# Designing a binder for tRNA (guanine(46)-N(7))-methyltransferase

The target is bacterial tRNA (guanine(46)-N(7))-methyltransferase.

Target sequence: MPRPRVHKKHMRNVAGYPGEILVAAEGMRDLRGRWQTLFPAADRLWLEVGCGRGAFLAGLLDKDPRAALLGLEIRPDRCVTARNKLLQANGAGRFRVLHTFAELLPLIFGCGELERIHLNFPDPWPCSPDRSKRLFGPRFLPIYQHLLAPGGELWFKTDDPGAWREFMARRPQALVLLDSGEDLSRSPLFHDNVETEFERLFLSKGQRIHFARVRREIHLPHDTRWP

Starting binder, the first baseline: MKKKEIADLLFKDLLYYVDAKMAERGDDGYFTDEDFREFDENFDFDELLEDYDEEARDVFREFQSAMKKAKTKDEFMDYFFDFIYKLYEE

Here is the predicted structure of the unmutated complex.
């Protein structure tokens, strides 16, 4: 009987919370196209890519009770903190935290399965060798387009003007720009904004929040890069 | 062993390696290029070969060969996920 290979026994805090934290691709692959079945009271799925310690998702619980909340996070300690924060915010039964890499998103979710994707203050990775890590860059933008439902939206905010400019320059044609700017506090969207931990820090330093809100076109050819 | 089960194993090994490094570094630590290089260099191929049939061993050898082509961390990640996706397609 084959045994899975396991590095040193650093099995994580995340393993203790299987009802709220899902790990790797195992089991998540079987949910592809079926995530809605975990959330009978919801009729739409919203994902935060890089959910950190969960402050944004916790604030998002009150914005739409019909939305199920999914947070992707590669740091296991942040996954546990996010889970605890969401439970403390009365989120039981309304969320899952996904401990995995963003590169696996097309294996985890079906084409068009997400109605909303949030990208909040992603790491800017300004140096050229780290370009492929940019969650707002050409590696990931086509993935978000693939996962968004027809008419679904991606909401992006950042304090980094270079990241914002790259997003705006690299935005696929099928992600139609609905609104954007270099100062979210001066946008009609400010009243719907859910503040993050990083956002409070940046605003306390007088920094402006750059943003973009895009919508996936209704009719797109299937992207053959993913099943 | 089926190819999708091999893909799950390879991906889980990478993720567990990441978890171990984060446990060593605490909340504020980050993954580095050296971390992925170390993962590739310390892949325990002998254990995998002993426990698996010849078809699975061929897949692991193909994986090792594909990863040796990577010269940078970005190439390693690209090749790793490309390989994983191919296994899941079958």
């Amino acid at each position: 009987m084959p045994r899975p290979r396991v590095h040193k026994k650093h099995m994580r805090n995340v393993a203790g919370y299987p009802g709220e934290i899902l790990v790797a691709a195992e089991g998540m692959r079987d949910l592809r196209g079926r995530w809605q079945t975990l959330f009978p009271a919801a009729d739409r799925l919203w994902l935060e890519v890089g959910c950190g310690r969960g402050a944004f998702l916790a604030g998002l619980l009150d914005k739409d009770p019909r939305a199920a909340l999914l947070g992707l996070e590669i740091r296991p300690d942040r996954c546990v903190t996010a889970r605890n924060k969401l439970l403390q915010a009365n989120g039981a039964g309304r969320f899952r935290v996904l401990h995995t890499f963003a590169e696996l998103l097309p294996l985890i979710f079906g084409c068009g399965e997400l109605e909303r994707i949030h990208l909040n203050f992603p790491d800017p990775w300004p140096c050229s060798p780290d370009r492929s890590k940019r969650l707002f860059g050409p590696r990931f933008l086509p993935i978000y387009q693939h996962l968004l439902a027809p008419g679904g939206e991606l909401w992006f905010k950042t304090d980094d003007p270079g990241a914002w400019r790259e997003f705006m320059a690299r935005r696929p044609q099928a992600l139609v720009l609905l609104d954007s700017g270099e100062d979210l506090s001066r946008s009609p969207l400010f009243h719907d904004n859910v503040e993050t931990e990083f956002e409070r820090l940046f605003l306390s330093k007088g920094q402006r929040i750059h943003f973009a809100r895009v919508r996936r076109e209704i009719h797109l050819p299937h992207d053959t890069r993913w099943p | 062993m089926k190819k999708k089960e091999i893909a799950d194993l390879l991906f889980k090994d990478l993720l567990y390696y990441v978890d171990a490094k984060m446990a060593e570094r605490g909340d504020d630590g980050y993954f580095t290029d050296e971390d992925f290089r170390e993962f590739d260099e310390n892949f325990d191929f002998d254990e995998l070969l002993e426990d698996y049939d010849e078809e699975a061993r061929d897949v692991f050898r193909e994986f090792q060969s594909a990863m040796k082509k990577a010269k940078t961390k970005d190439e390693f990640m690209d090749y790793f996920f490309d390989f994983i996706y191919k296994l899941y397609e079958e």

Every structure described here, and every change in binding, comes from computation and not from an experiment.

## Leu14Met + Asp19Ala

What happens when two residues on the binder's first helix change together? Leu14 rests against the target's Phe101. Asp19 forms a salt bridge with the target's Arg12, hydrogen-bonds to His99 and also touches Pro76.

This candidate is predicted to boost binding, and it becomes the baseline. Met14 keeps the contact with Phe101, while Ala19 keeps only Pro76. The binder also shifts on the target, and Ile84 and Tyr85 now reach the target's Leu104. The contacts don't fully explain the gain, since a salt bridge disappears, and the two substitutions can't be separated.

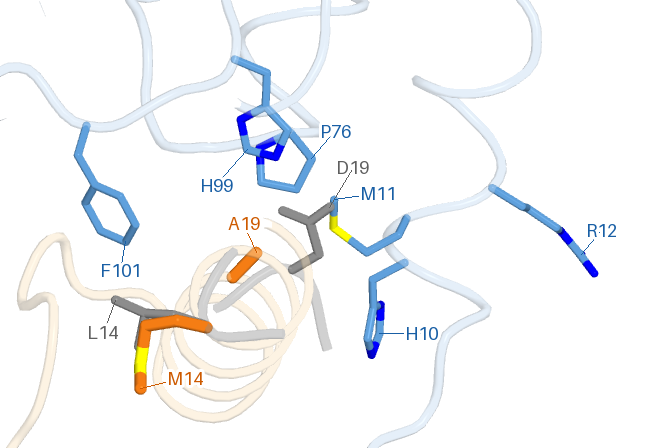
Close-up of Asp19Ala and Leu14Met, with the old side chains gray, the new ones orange and the target's residues, including Arg12, Pro76, His99 and Phe101, in blue. In every panel, a dashed line is a polar contact in that particular model; some don't hold up in repeat predictions, and the text doesn't count them.

## Val18Trp + Phe81Met

Can the greasy contacts around the target's Phe101 be rebuilt with different side chains? Val18, on the first helix, touches Phe101. Phe81, on the last helix, covers Phe101, Glu103 and Leu104.

Predicted binding is reduced, and the baseline stays as it is. The model doesn't settle on a trustworthy placement for this candidate, so its new contacts can't be read. One possible reason is bulk: tryptophan is much larger than valine and may not fit where valine did. Whether Trp18 or Met81 matters more remains open.

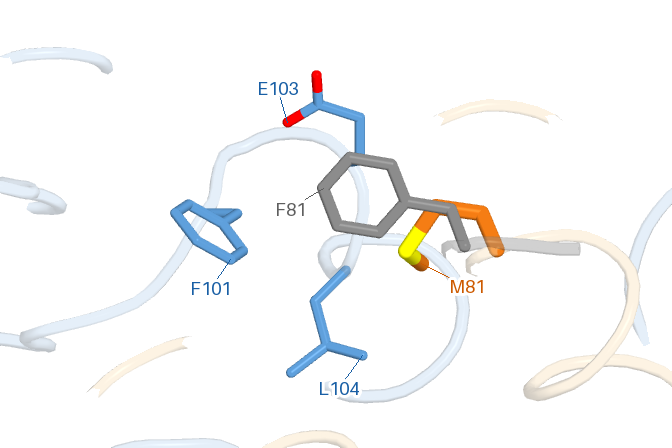
Close-up of Phe81Met near the target's Phe101, Glu103 and Leu104.

## Tyr16Asp + Ala20Glu + Met22Gln

How does the first helix fare with two acids and an amide along one stretch? In the baseline, Tyr16 touches the target's Met11 and Val23, Ala20 touches Val6, and Met22 lies against Ile74 and Arg75.

The trio is predicted to be very helpful, a large gain, and it is carried forward as the baseline. Asp16 still meets Met11, Glu20 still meets Val6, and Gln22 keeps Arg75 but not Ile74. Elsewhere, Lys12 loses its salt bridge with the target's Glu26. No new charge pair appears, so the contacts alone don't account for the size of the gain. The likely reason is broader: negative charge should suit a part of the target that carries Lys8 and His10. Credit belongs to the three together.

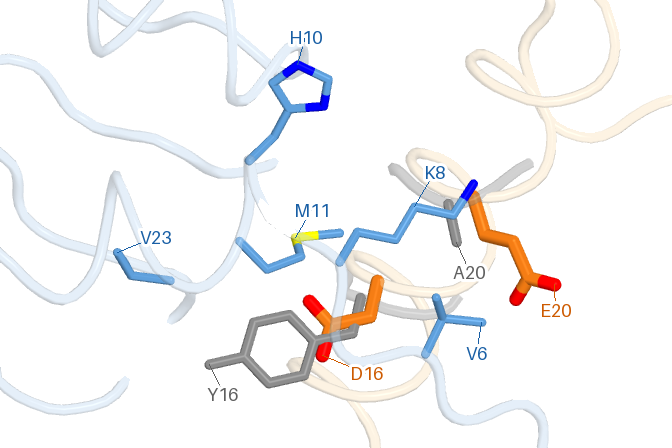
Close-up of Tyr16Asp and Ala20Glu near the target's Val6, Lys8, His10, Met11 and Val23.

## Leu9Phe + Phe81Val

What if one position gains an aromatic ring while another gives one up? Leu9, on the first helix, only grazes the target's Arg5. Phe81 lies against Phe101 and Glu103.

Binding is predicted to diminish sharply, so the baseline is unchanged. Phe9 now meets the target's Pro4. Val81 touches Leu104 and Leu107 but no longer Phe101, and the whole binder shifts, with Asp8 losing its contact with Glu26. Valine is smaller than phenylalanine and has no ring, so it probably covers the target's Phe101 less well. Phe9 may share the blame.

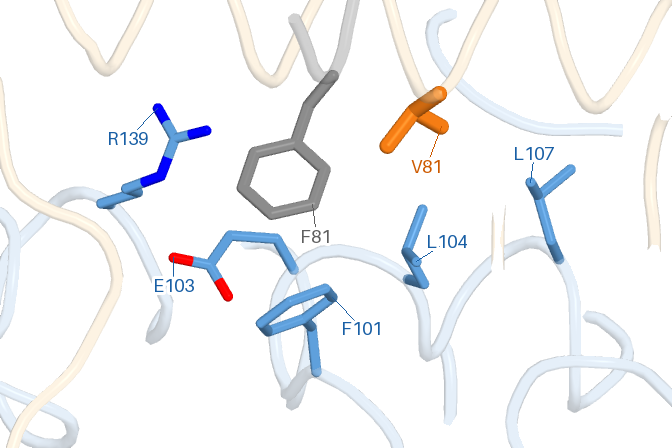
Close-up of Phe81Val near the target's Phe101, Glu103, Leu104, Leu107 and Arg139.

## Ala23Glu

Does a further acid on the first helix make a difference? Ala23 has no lasting contact with the target, so here a small, neutral side chain gives way to a longer, charged one.

Predicted binding is improved, and this single substitution joins the baseline. Glu23 makes only a light contact with the target's His10. On the last helix, Met77 now touches Lys133 and Tyr85 touches Pro106. With so little direct contact, a reasonable inference is that the negative charge itself helps, close to the target's Lys8 and His10.

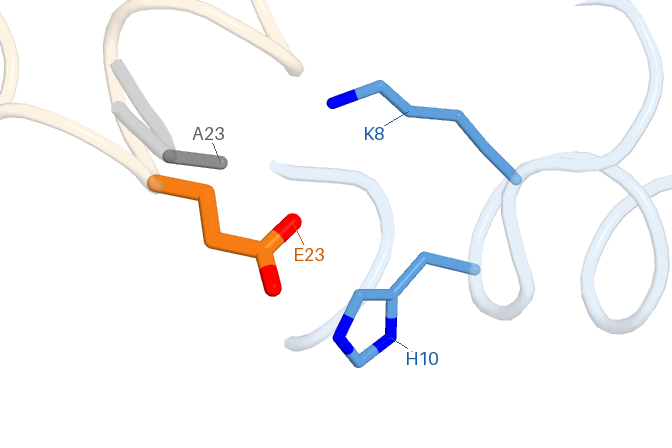
Close-up of Ala23Glu near the target's Lys8 and His10.

## Tyr30Gln + Asp78Trp

How much rests on a loop tyrosine and an aspartate of the last helix? Tyr30 touches the target's Phe101, Trp125 and Lys133, its side chain hydrogen-bonds to Glu103, and its backbone hydrogen-bonds to Lys133. Asp78 forms a salt bridge with Arg139.

The pair is predicted to be very harmful, and the baseline stands. Gln30 keeps Trp125 and gains a hydrogen bond to Asp123, but its other contacts go. Trp78 lies against Arg139 without the salt bridge. Glutamine has no aromatic ring and tryptophan no negative charge, so each change plausibly costs something; how much each costs is unknown.

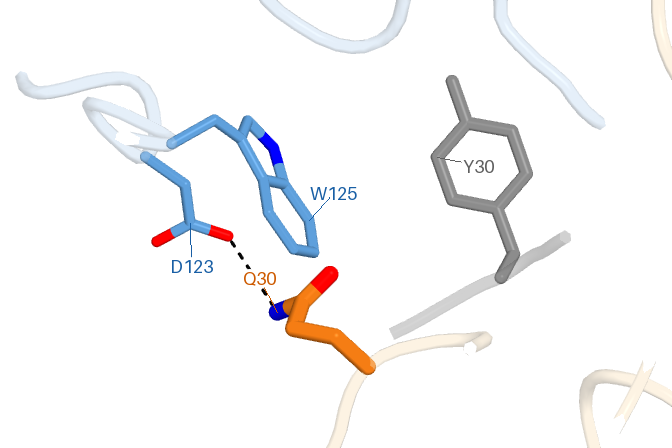
Close-up of Tyr30Gln near the target's Asp123 and Trp125, with the old binder laid onto the new pose.

## Glu5Lys + Tyr17Arg + Tyr85Arg

Can three positions turn basic at once? Glu5 and Tyr17, both on the first helix, have no steady contact with the target. Tyr85, on the last helix, does: its side chain hydrogen-bonds to the backbone of Glu103, and it covers Pro106 and Leu107.

Predicted binding is about unchanged, and the baseline is kept. Lys5 and Arg17 still touch nothing steadily, while Arg85 swaps its old partners for the target's Trp226. The binder shifts too: Tyr30 loses Trp125 and Lys133, while Lys12 gains Glu26 and Asp16 gains His7. Losses and gains may roughly cancel, which means this result doesn't show that Tyr85 is dispensable.

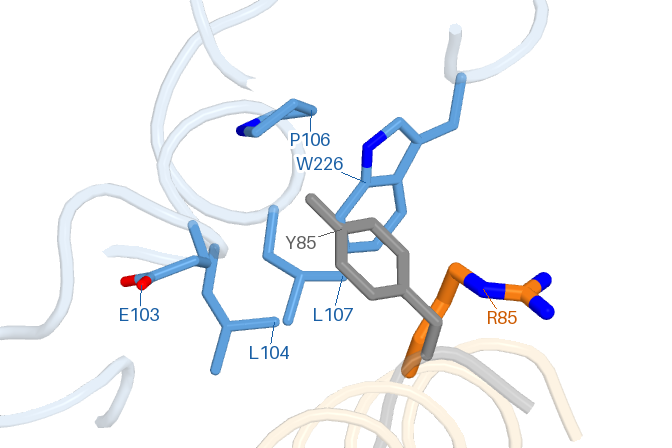
Close-up of Tyr85Arg near the target's Glu103, Leu104, Pro106, Leu107 and Trp226.

## Phe43Leu

Can a residue that doesn't steadily touch the target still matter? Phe43 sits in a loop of the binder, and here it becomes the smaller, non-aromatic leucine.

The substitution is predicted to be harmful, and the baseline remains. Leu43 has no steady target contact either. The visible losses lie elsewhere: Phe31 leaves the target's Phe101, and Met77 leaves Lys133. No direct contact explains the result. Perhaps the larger ring helps the binder hold its own shape.

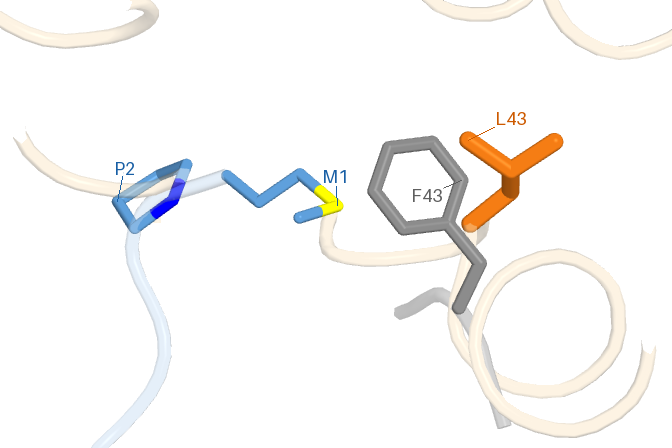
Close-up of Phe43Leu near the target's Met1 and Pro2.

## Phe11Ile + Asp13Leu

What do two greasy, branched side chains do on the first helix? Phe11 lies against the target's Ala24, Phe101 and Leu104. Asp13 touches Met1 and Pro4.

Predicted binding is improved, and this candidate becomes the baseline. Ile11 keeps all three of its predecessor's partners, whereas Leu13 only grazes Val6 and His7. The binder shifts: Phe81 regains Leu104, though Tyr30 loses its hydrogen bond to Glu103 and Phe31 loses Phe101. Isoleucine is smaller than phenylalanine but still greasy, which probably suits this nonpolar patch. The share due to Leu13 can't be told apart.

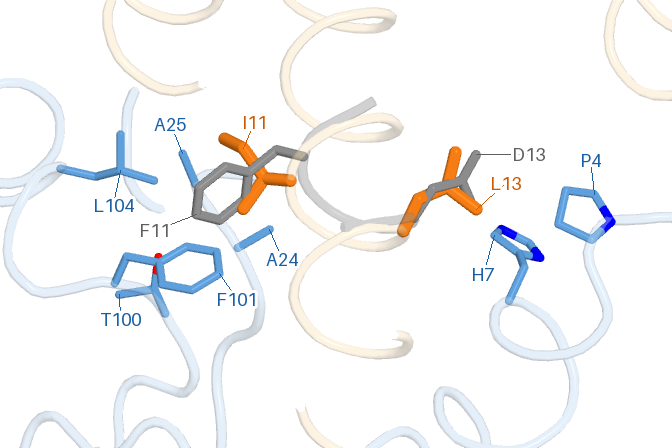
Close-up of Phe11Ile and Asp13Leu near the target's Pro4, His7, Ala24, Ala25, Thr100, Phe101 and Leu104.

## Asp8Lys + Lys12Arg

What if an acid on the first helix turns basic while a nearby lysine becomes arginine? Asp8 forms a salt bridge with the target's Arg29, its side chain hydrogen-bonds to the backbone of Glu26, and it touches Ala25 and Glu26. Lys12 pairs with Glu26 in a salt bridge and touches Met11, Val23 and Ala24.

The pair is predicted to diminish binding, so the baseline holds. Lys8 keeps only Ala25, and Arg12 keeps only Met11; both salt bridges are gone. A positive charge at position 8 should be unwelcome beside the target's Arg29. Arginine at 12 keeps its charge but not its pairing, and its separate effect is unknown.

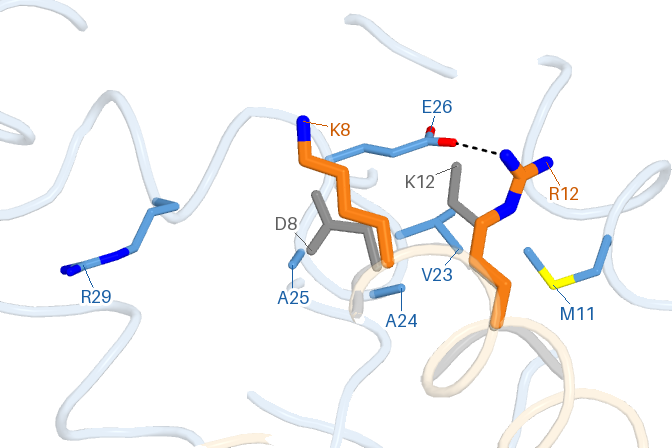
Close-up of Lys12Arg and Asp8Lys near the target's Met11, Val23, Ala24, Ala25, Glu26 and Arg29.

## Lys4Arg

Does it matter which basic residue sits near the start of the first helix? Lys4 lies against the target's Arg29, positive beside positive.

This substitution is predicted to be harmless, with no real change, and the baseline is retained. Arg4 is still close to Arg29. Asp8 trades its salt bridge with Arg29 for a side-chain hydrogen bond to the backbone of Ala25, and Tyr85 trades Pro106 for Leu104. Since lysine and arginine carry the same charge, a similar result is unsurprising.

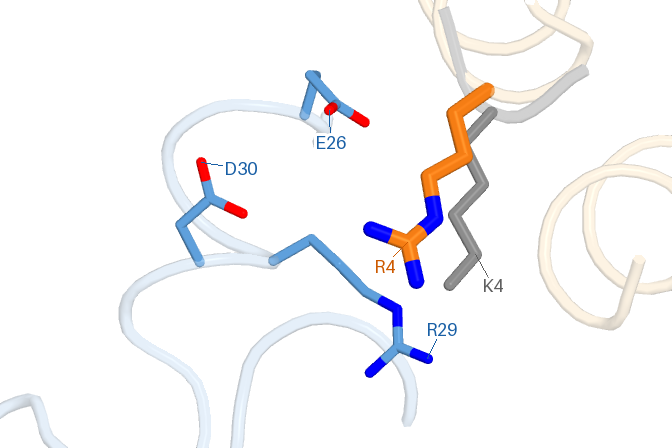
Close-up of Lys4Arg near the target's Glu26, Arg29 and Asp30.

## Phe45Asp + Asp53Glu + Tyr88Phe

What follows when two positions away from the target change along with one that touches it? Phe45 and Asp53 have no steady contact with the target. Tyr88, on the last helix, touches Arg29 and Leu107.

Predicted binding is reduced, and the baseline is kept. Asp45 and Glu53 still make no steady contact. Phe88 holds on to Arg29 and Leu107 and adds Ala25, so its own contacts don't explain the loss. Elsewhere, Asp16 leaves Met11, and Tyr30 loses its backbone hydrogen bond to Lys133. Replacing greasy Phe45 with a charged residue may disturb the binder itself, but nothing here isolates that effect.

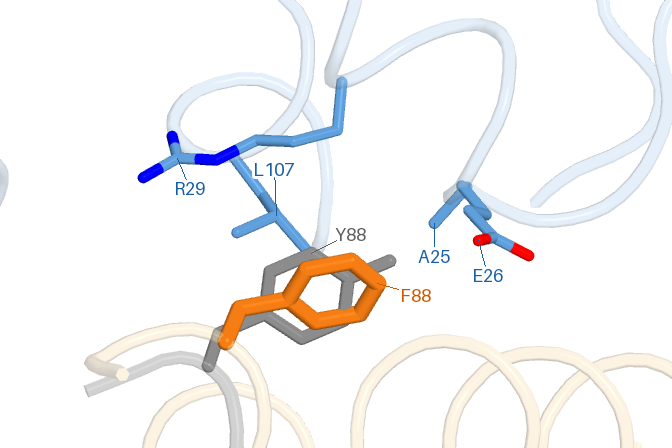
Close-up of Tyr88Phe near the target's Ala25, Glu26, Arg29 and Leu107.

## Tyr30Met + Ile84Leu

Can a flexible, greasy side chain stand in for the loop tyrosine? Tyr30 now touches the target's Ile74, Phe101, Trp125 and Lys133, with its backbone hydrogen-bonded to Lys133. Ile84, on the last helix, touches Leu104.

The combination is predicted to be harmful, and the baseline doesn't move. Met30 keeps only Trp125, and Leu84 just brushes Leu104. Methionine lacks the aromatic ring that tyrosine offers to this cluster, a likely reason for the loss, though Leu84 may contribute.

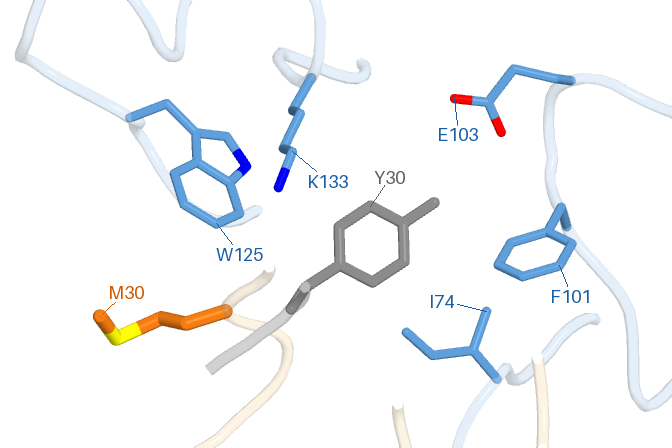
Close-up of Tyr30Met near the target's Ile74, Phe101, Glu103, Trp125 and Lys133.

## Asn42Leu

What does a greasy residue do in place of a polar one on the short second helix? Asn42 has no steady contact with the target.

Predicted binding is reduced, and the baseline stays. Leu42 lightly meets the target's Arg5, while Asp16 loses His10 and Tyr30 loses Lys133, including the backbone hydrogen bond. Leucine has neither charge nor polarity to offer an arginine, which may be why the new contact brings no benefit.

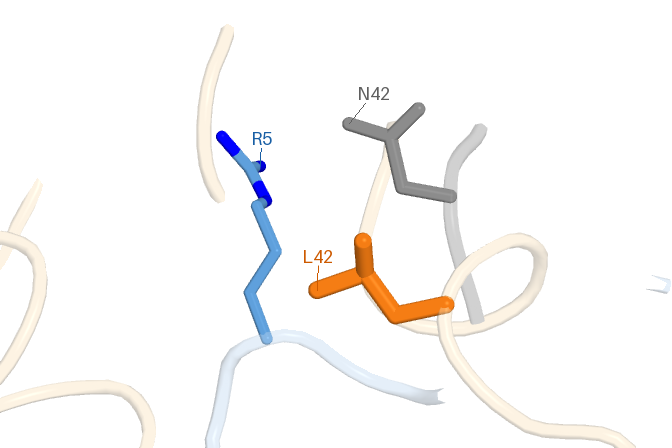
Close-up of Asn42Leu near the target's Arg5.

## Asp8Met + Tyr30Ile + Tyr85Glu

What if three contacting positions change together? Asp8 has its salt bridge with the target's Arg29, its hydrogen bond to the backbone of Glu26, and contacts with Ala25 and Glu26. Tyr30 touches Ile74, Phe101, Trp125 and Lys133, with a backbone hydrogen bond to Lys133. Tyr85 hydrogen-bonds to the backbone of Glu103 and covers Pro106 and Leu107.

Binding is predicted to diminish greatly, and the baseline is unchanged. Met8 keeps only Glu26, Ile30 only Trp125, and Glu85 only a slight contact with Leu107. The binder shifts as well. Losing the charge that pairs with Arg29 and two aromatic rings is a plausible cause, but the blame can't be divided.

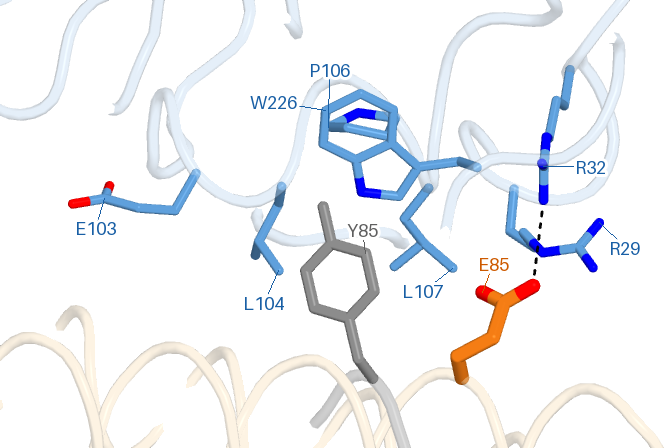
Close-up of Tyr85Glu near the target's Arg29, Arg32, Glu103, Leu104, Pro106, Leu107 and Trp226.

## The best design

The overall best is the candidate that brought in Phe11Ile + Asp13Leu, built on the earlier gains. Its predicted binding is far better than the starting design's.

Final sequence: MKKKEIADLLIKLMLDYVAEKQEERGDDGYFTDEDFREFDENFDFDELLEDYDEEARDVFREFQSAMKKAKTKDEFMDYFFDFIYKLYEE

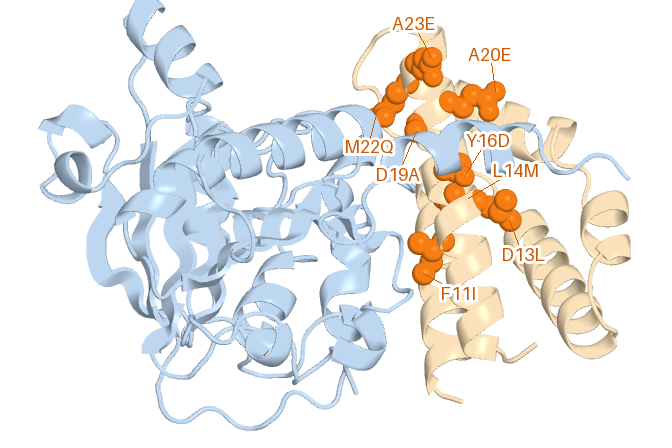
The whole final complex, with the target pale blue, the binder pale orange, and the side chains that differ from the start as orange spheres.

## What this target wants from a binder

The predictions favor a greasy face on the first helix, with Ile11, Met14 and Leu15 against the target's Phe101 and its neighbors. Phe81 supports the same patch from the last helix. Methionine and valine at 81 both appear in losing combinations, so a large aromatic looks preferable there.

Charge needs matching. Position 8 favors an acid to pair with the target's Arg29; lysine and methionine there both come with losses, though never alone. Lys12 suits Glu26, and Asp78 suits Arg139. Acids at 16, 20 and 23 accompany gains near the target's basic Lys8 and His10, but only Glu23 is tested by itself. At position 4, lysine and arginine look interchangeable.

Tyrosine is the safest choice at 30, where glutamine, methionine and isoleucine all appear in weaker candidates. It is also a sensible choice at 85, though less certainly, because a combination containing arginine there breaks even.

What should be avoided? The predictions caution against reversing the charge at position 8, trimming the aromatics at 30 and 81, and assuming that residues without target contacts are free to change: Phe43Leu and Asn42Leu are each predicted to weaken binding on their own.